Binder edits against a Shewanella DP-EP family protein

A phenylalanine on a strand of the target, a DP-EP family protein from Shewanella, marked the site where a minibinder of 86 residues was modelled.

Target sequence: MTNKKLTVDVTVSGTPTNPVFHFNPETVTVTASDSKIYYLLNREQSLGLVLAGVVFPYNDQSPGSIVSDITSFKVKDAGYQLSVKDSNKNEGDIGMCLLLTNSDGEVFKSQDPQVKNRPTS

Starting binder: VSWPDADAAVDALLAHLSGLSRRGRPATVRDEETGEEYTITNARQFFLREGDFYVVAEVDPDGRRSFPVFRRDRRTRPALTVTFPR

That residue, target F56, lay against binder Y54 and R72. Binder L14 and F47 covered a hydrophobic patch around target L99 and V107, and binder D11 formed a salt bridge with target K109. All structures and outcomes here came from computed predictions, and none was measured. Each variant was made from and compared with the working design, the best binder up to that point.

1. The first variant combined V to T at position 10 with D to G at position 52. All told, it was predicted to bind more strongly. In the binder's first helix, V10 had packed against target V55, which the more polar threonine only grazed. On the binder's third strand, D52 had brushed target F73, and glycine brushed both V54 and F73. These light contacts did not explain the gain, and neither edit was tested alone. Both entered the working design.

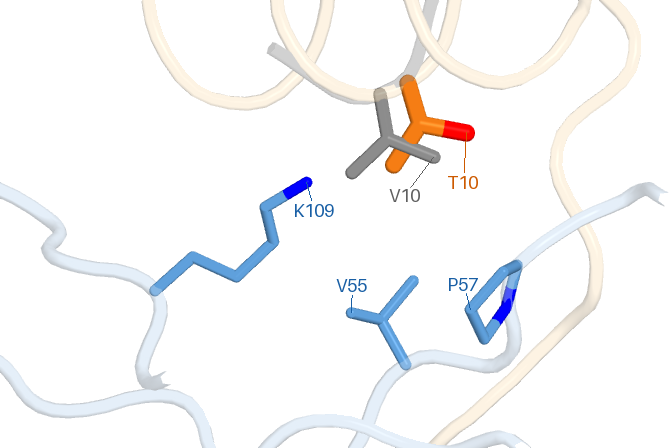
V to T at position 10, with the old side chain in gray, the new one in orange, and target V55, P57 and K109 in blue. The close-ups each come from a single predicted structure, whose polar contacts are dashed; the description keeps to bonds found in a majority of the models.

2. Should the binder carry L to Y at position 17 and S to T at position 18, its affinity was predicted to fall steeply. In the first helix, L17 had skimmed target G105 and V107, while S18 had rested on target E106 and hydrogen-bonded to the V107 backbone. The variant could not be placed reliably and was dropped. Either larger side chain may have crowded this close approach.

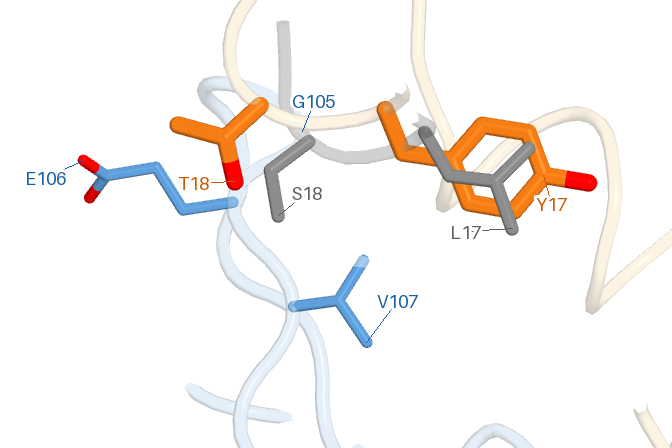
L to Y at position 17 and S to T at position 18, beside target G105, E106 and V107.

3. The predicted outcome of S to L at position 18 was a large loss in engagement of the target. No dependable binding arrangement emerged. Leucine lacks a hydroxyl to bond with the backbone of target V107, and its bulk probably fitted poorly against target E106. Serine stayed.

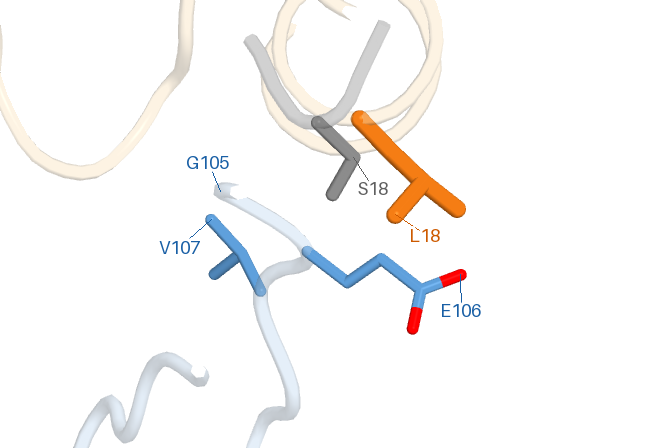
S to L at position 18, beside target G105, E106 and V107.

4. The variant with A to G at position 6 honestly looked like a wash in the predictions. The alanine, in a binder loop, had leaned on target Y58, and glycine kept only a faint contact. The methyl group apparently contributed little, and the working design was left unchanged.

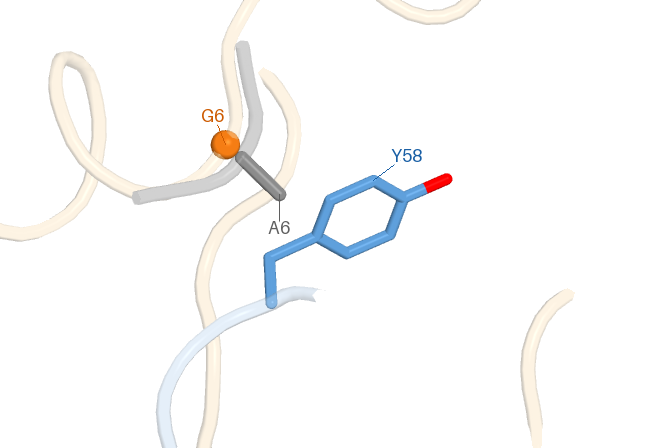
A to G at position 6, beside target Y58.

5. Once R to K at position 44 and Y to D at position 54 were introduced, the binder was predicted to bind about as before. R44, in the second helix, had only grazed target T101 in the working design, and lysine grazed V50 and T101. On the third strand, aspartate still lay against target F56, as tyrosine had. An aromatic ring there seemed dispensable, at least in this pairing. Neither edit was kept.

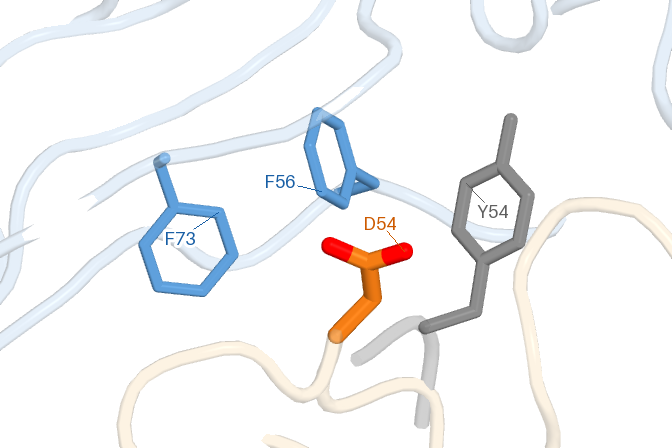
Y to D at position 54, near target F56 and F73, with the old binder laid onto the new pose.

6. Our calculations indicated that R to V at position 75 strongly disfavored complex formation. This loop arginine had packed against target Y58 in the working design, whereas the valine variant found no convincing position on the target. A short, branched side chain presumably could not replace the reach of arginine or its ability to lay a positive charge against an aromatic ring. Arginine was retained.

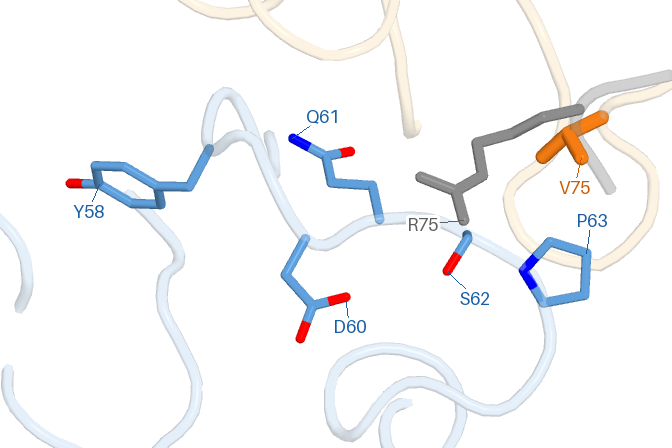
R to V at position 75, near target Y58, D60, Q61, S62 and P63.

7. All told, the variant with D to E at position 73 was predicted to bind far more weakly. The loop aspartate had made only glancing contact with target S68, yet with glutamate the complex could not be modelled confidently. The contacts did not explain so large an effect from an extra methylene with the same charge. The edit was discarded.

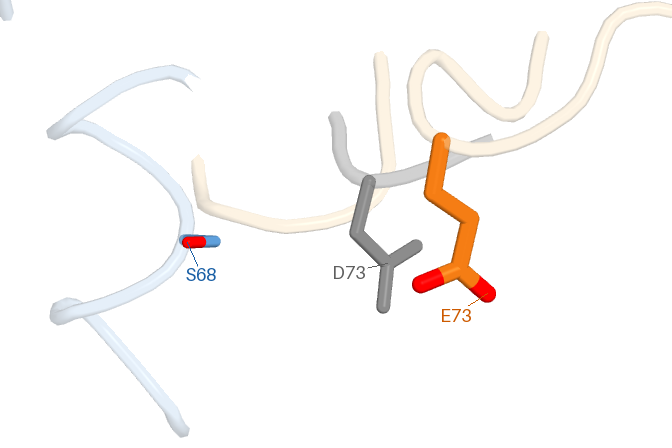
D to E at position 73, near target S68, with the variant laid onto the earlier design's pose.

8. Should the binder carry R to N at position 72, its affinity was expected to rise. The loop arginine had packed against target F56, V67, I70 and T71, with hydrogen bonds to the backbones of V67, I70 and T71. Asparagine kept the packing on F56 and V67 and the bonds to V67 and I70. A compact, neutral residue may have suited this largely hydrophobic spot better than a long, charged one, even with less contact. N72 joined the working design.

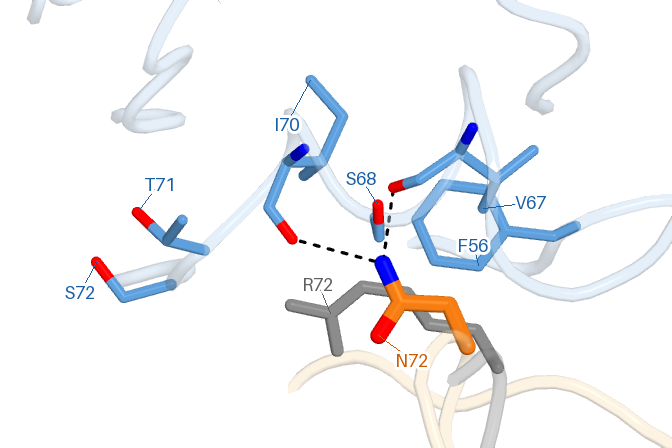
R to N at position 72, among target F56, V67, S68, I70, T71 and S72.

9. For S to I at position 18 together with A to F at position 57, the computed outcome was a large loss of engagement. The variant had no reliable placement and was set aside. Isoleucine removed the hydroxyl that had bonded to the backbone of target V107, while phenylalanine enlarged a loop residue that had just reached target Y58. The result fitted a need for serine at position 18, although the phenylalanine may also have contributed.

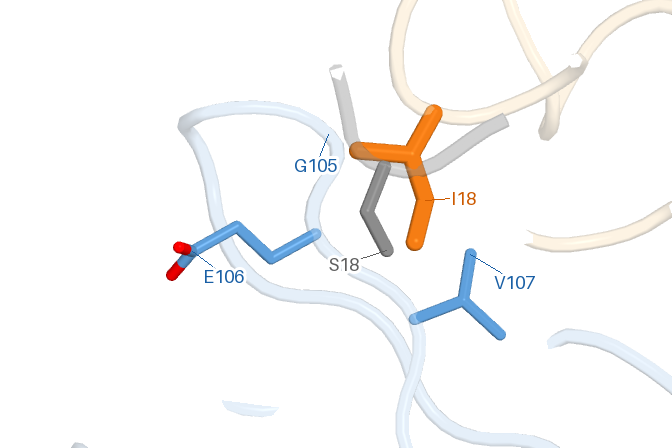
S to I at position 18, beside target G105, E106 and V107.

10. The variant pairing L to I at position 14 with F to N at position 47 looked like a step backward in the predictions. In the first helix, isoleucine still met target L99, V107 and K109. In the second, F47 had covered target A52, L99, T101 and V107, but asparagine held no lasting contact. The binder shifted, and its R44 gained hydrogen bonds to target T101 and the backbones of T101 and N102. These probably did not repay the lost hydrophobic cover, though the edits were not separated. Neither was kept.

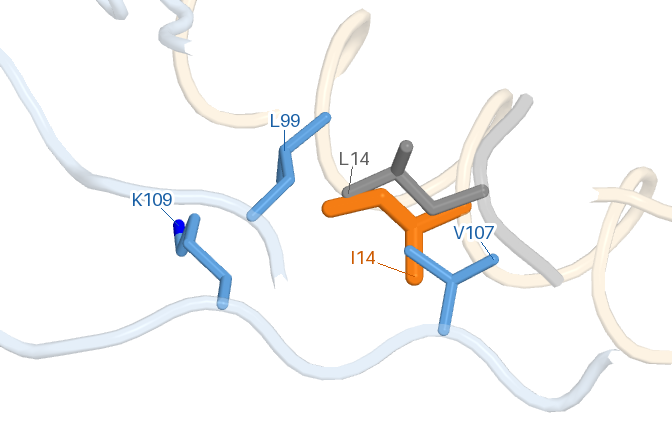
L to I at position 14, against target L99, V107 and K109.

11. Once L to S at position 14 was made, the binder was predicted to bind much more loosely. Leucine had nestled against target L99, V107 and K109, and the serine variant gave no trustworthy complex. A small polar residue likely left this hydrophobic patch uncovered and the first helix poorly anchored. Leucine remained.

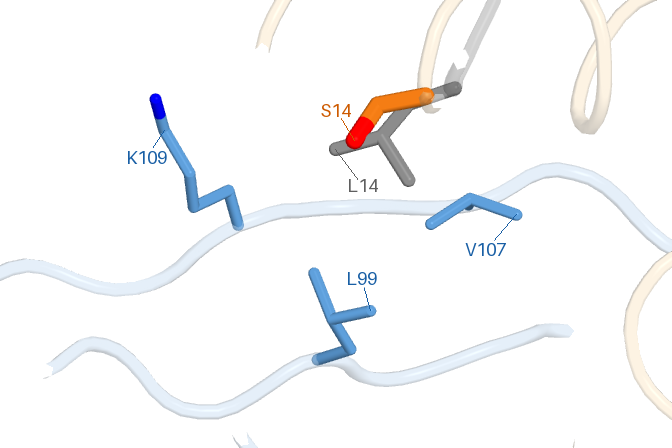
L to S at position 14, beside target L99, V107 and K109.

12. Our calculations indicated that G to P at position 51 favored complex formation. The glycine, in the loop before the binder's third strand, had made no consistent contact. Proline packed against target F73, and its backbone hydrogen-bonded to that of target V54. Its ring plausibly supplied a nonpolar surface while holding the loop in a shape suited to pairing with the target strand. P51 was carried forward.

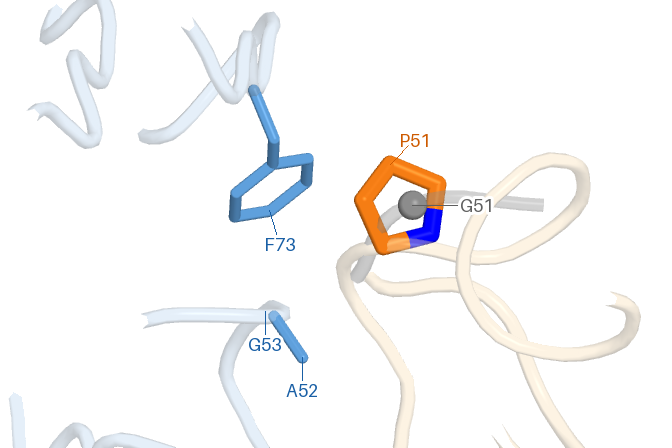
G to P at position 51, near target A52, G53 and F73.

13. All told, the variant with D to R at position 73 was modelled as binding more weakly. Aspartate had lightly touched target P63 and S68, whereas arginine settled against target Y58. Meanwhile, binder P51 lost its packing on target F73, binder N72 lost its packing on target F56, and binder F53 lost its backbone hydrogen bond with target F56. In this setting, the new contact seemed to come at the expense of more useful ones. The working design kept aspartate.

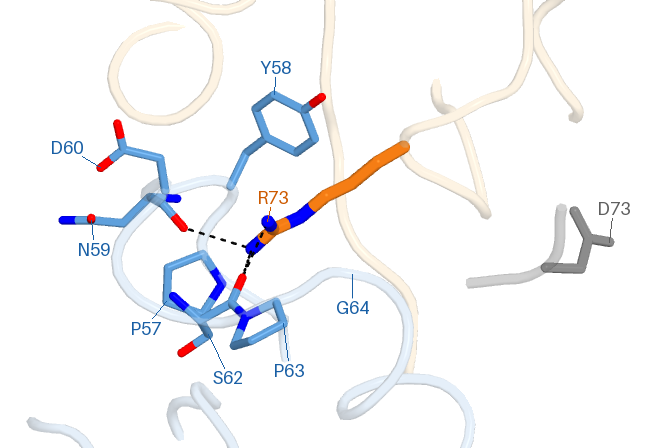
D to R at position 73, near target P57, Y58, N59 and P63, with the old binder laid onto the new pose.

14. Should the binder carry P to E at position 51, its affinity was predicted to fall. Glutamate merely skimmed target S72 and F73, giving up proline's packing on F73 and its backbone bond with target V54. Binder F53 also lost its backbone bond with V54, although binder D7 gained contact with target P57. This supported the idea that proline steadied the strand pairing, and it stayed.

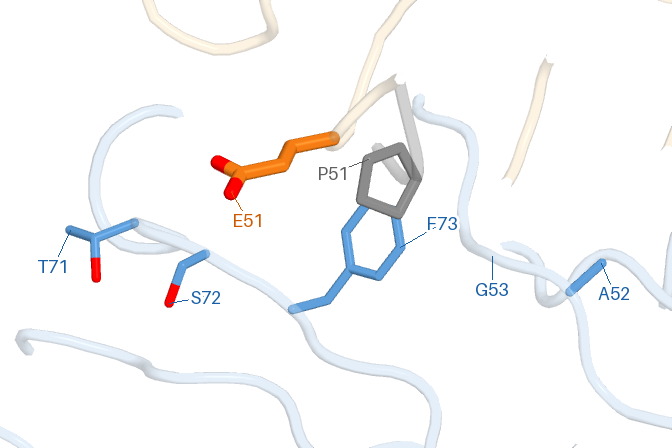
P to E at position 51, near target A52, G53, T71, S72 and F73.

15. The predicted outcome of D to M at position 7 with F to N at position 47 was a large loss of engagement. No credible binding arrangement was found, and both edits were dropped. Binder D7, in a loop, had only brushed target P57 and N59, while F47 had covered target A52, L99, T101 and V107. Removing that ring was a plausible cause, since both variants with N47 fared poorly, but methionine's share remained unknown.

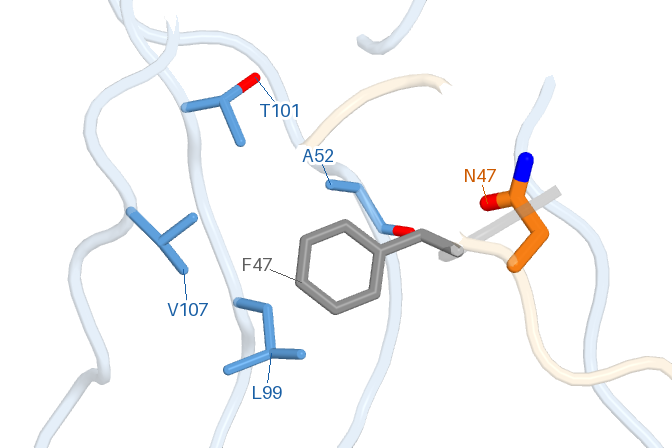
F to N at position 47, beside target A52, L99, T101 and V107.

16. The variant combining N to P at position 72 with D to R at position 73 honestly looked like an improvement in the predictions. Proline kept asparagine's packing on target F56, V67 and F73 but gave up its hydrogen bonds. Where aspartate had grazed target P63 and S68, arginine now lay against S68 and T71 and bonded to the T71 backbone. Binder D7 gained packing on target P57, and binder A6 lost its packing on target Y58. Because arginine alone had been unfavorable, proline may have shaped the loop so as to redirect it. Both edits were adopted.

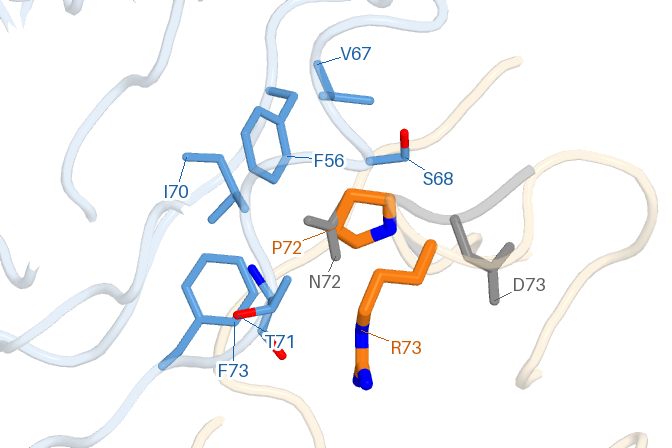
N to P at position 72 and D to R at position 73, among target F56, V67, S68, I70, T71 and F73.

17. Once F to L at position 46 and V to A at position 55 were made, the binder was expected to bind more loosely. Position 46, in the second helix, had no stable target contact before or after, and loop position 55 only grazed target Y58 in either form. Binder W3 replaced D7 against target P57, binder Y54 lost its packing on target P63, and binder R44 gained hydrogen bonds to target T101 and the N102 backbone. The edited residues' own contacts did not explain the loss, though smaller side chains may have loosened the binder's internal packing. Neither edit was kept.

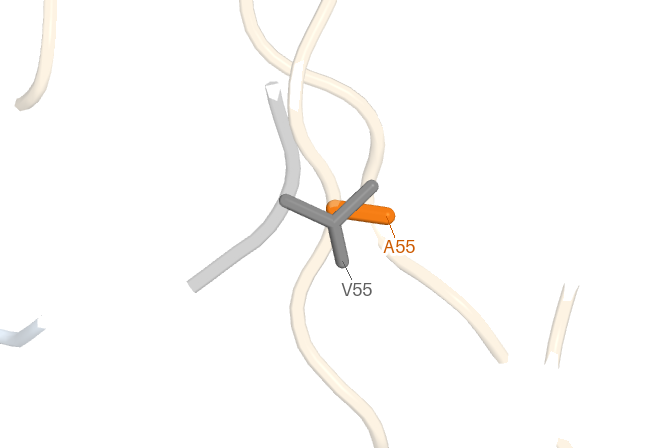
V to A at position 55, with no target residue close enough to be drawn.

The best design overall was variant 16, which differed from the start by V to T at position 10, G to P at position 51, D to G at position 52, R to P at position 72 and D to R at position 73. It was predicted to bind far better than the starting binder, and its interface was modelled with confidence.

Final binder: VSWPDADAATDALLAHLSGLSRRGRPATVRDEETGEEYTITNARQFFLREPGFYVVAEVDPDGRRSFPVFRPRRRTRPALTVTFPR

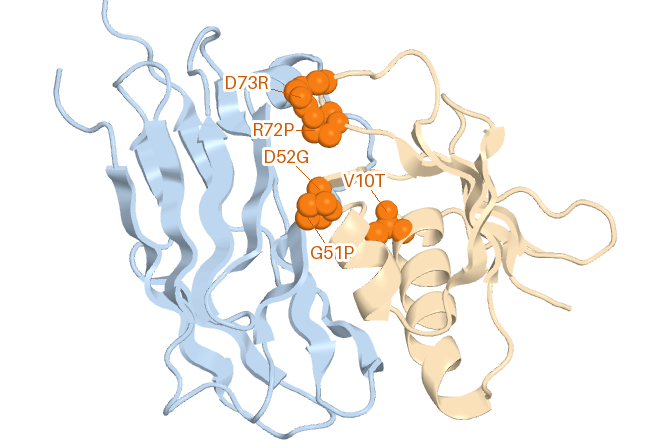
The whole final complex, with the target in pale blue, the binder in pale orange and the side chains that differ from the start as orange spheres.

The predictions favored a binder that covered the target's L99 and V107 patch with substantial hydrophobic side chains, leucine at position 14 and phenylalanine at position 47. Beside these, they favored a small serine at position 18, bonded to the backbone of target V107. The salt bridge from binder D11 to target K109 and the bond from binder S21 to the backbone of target D104 were present in the final design but never tested.

Along the target strand bearing V54 and F56, the predictions favored backbone pairing through binder P51 and F53, with the proline resting on target F73. Against target F56 and V67 they favored a compact, neutral residue at position 72, best of all proline paired with arginine at position 73. They also preferred arginine to valine at position 75, which finally reached target P63, G64 and S65. They disfavored variants with larger residues at position 18, small polar residues at positions 14 or 47, glutamate at positions 51 or 73, or arginine at position 73 without the neighboring proline.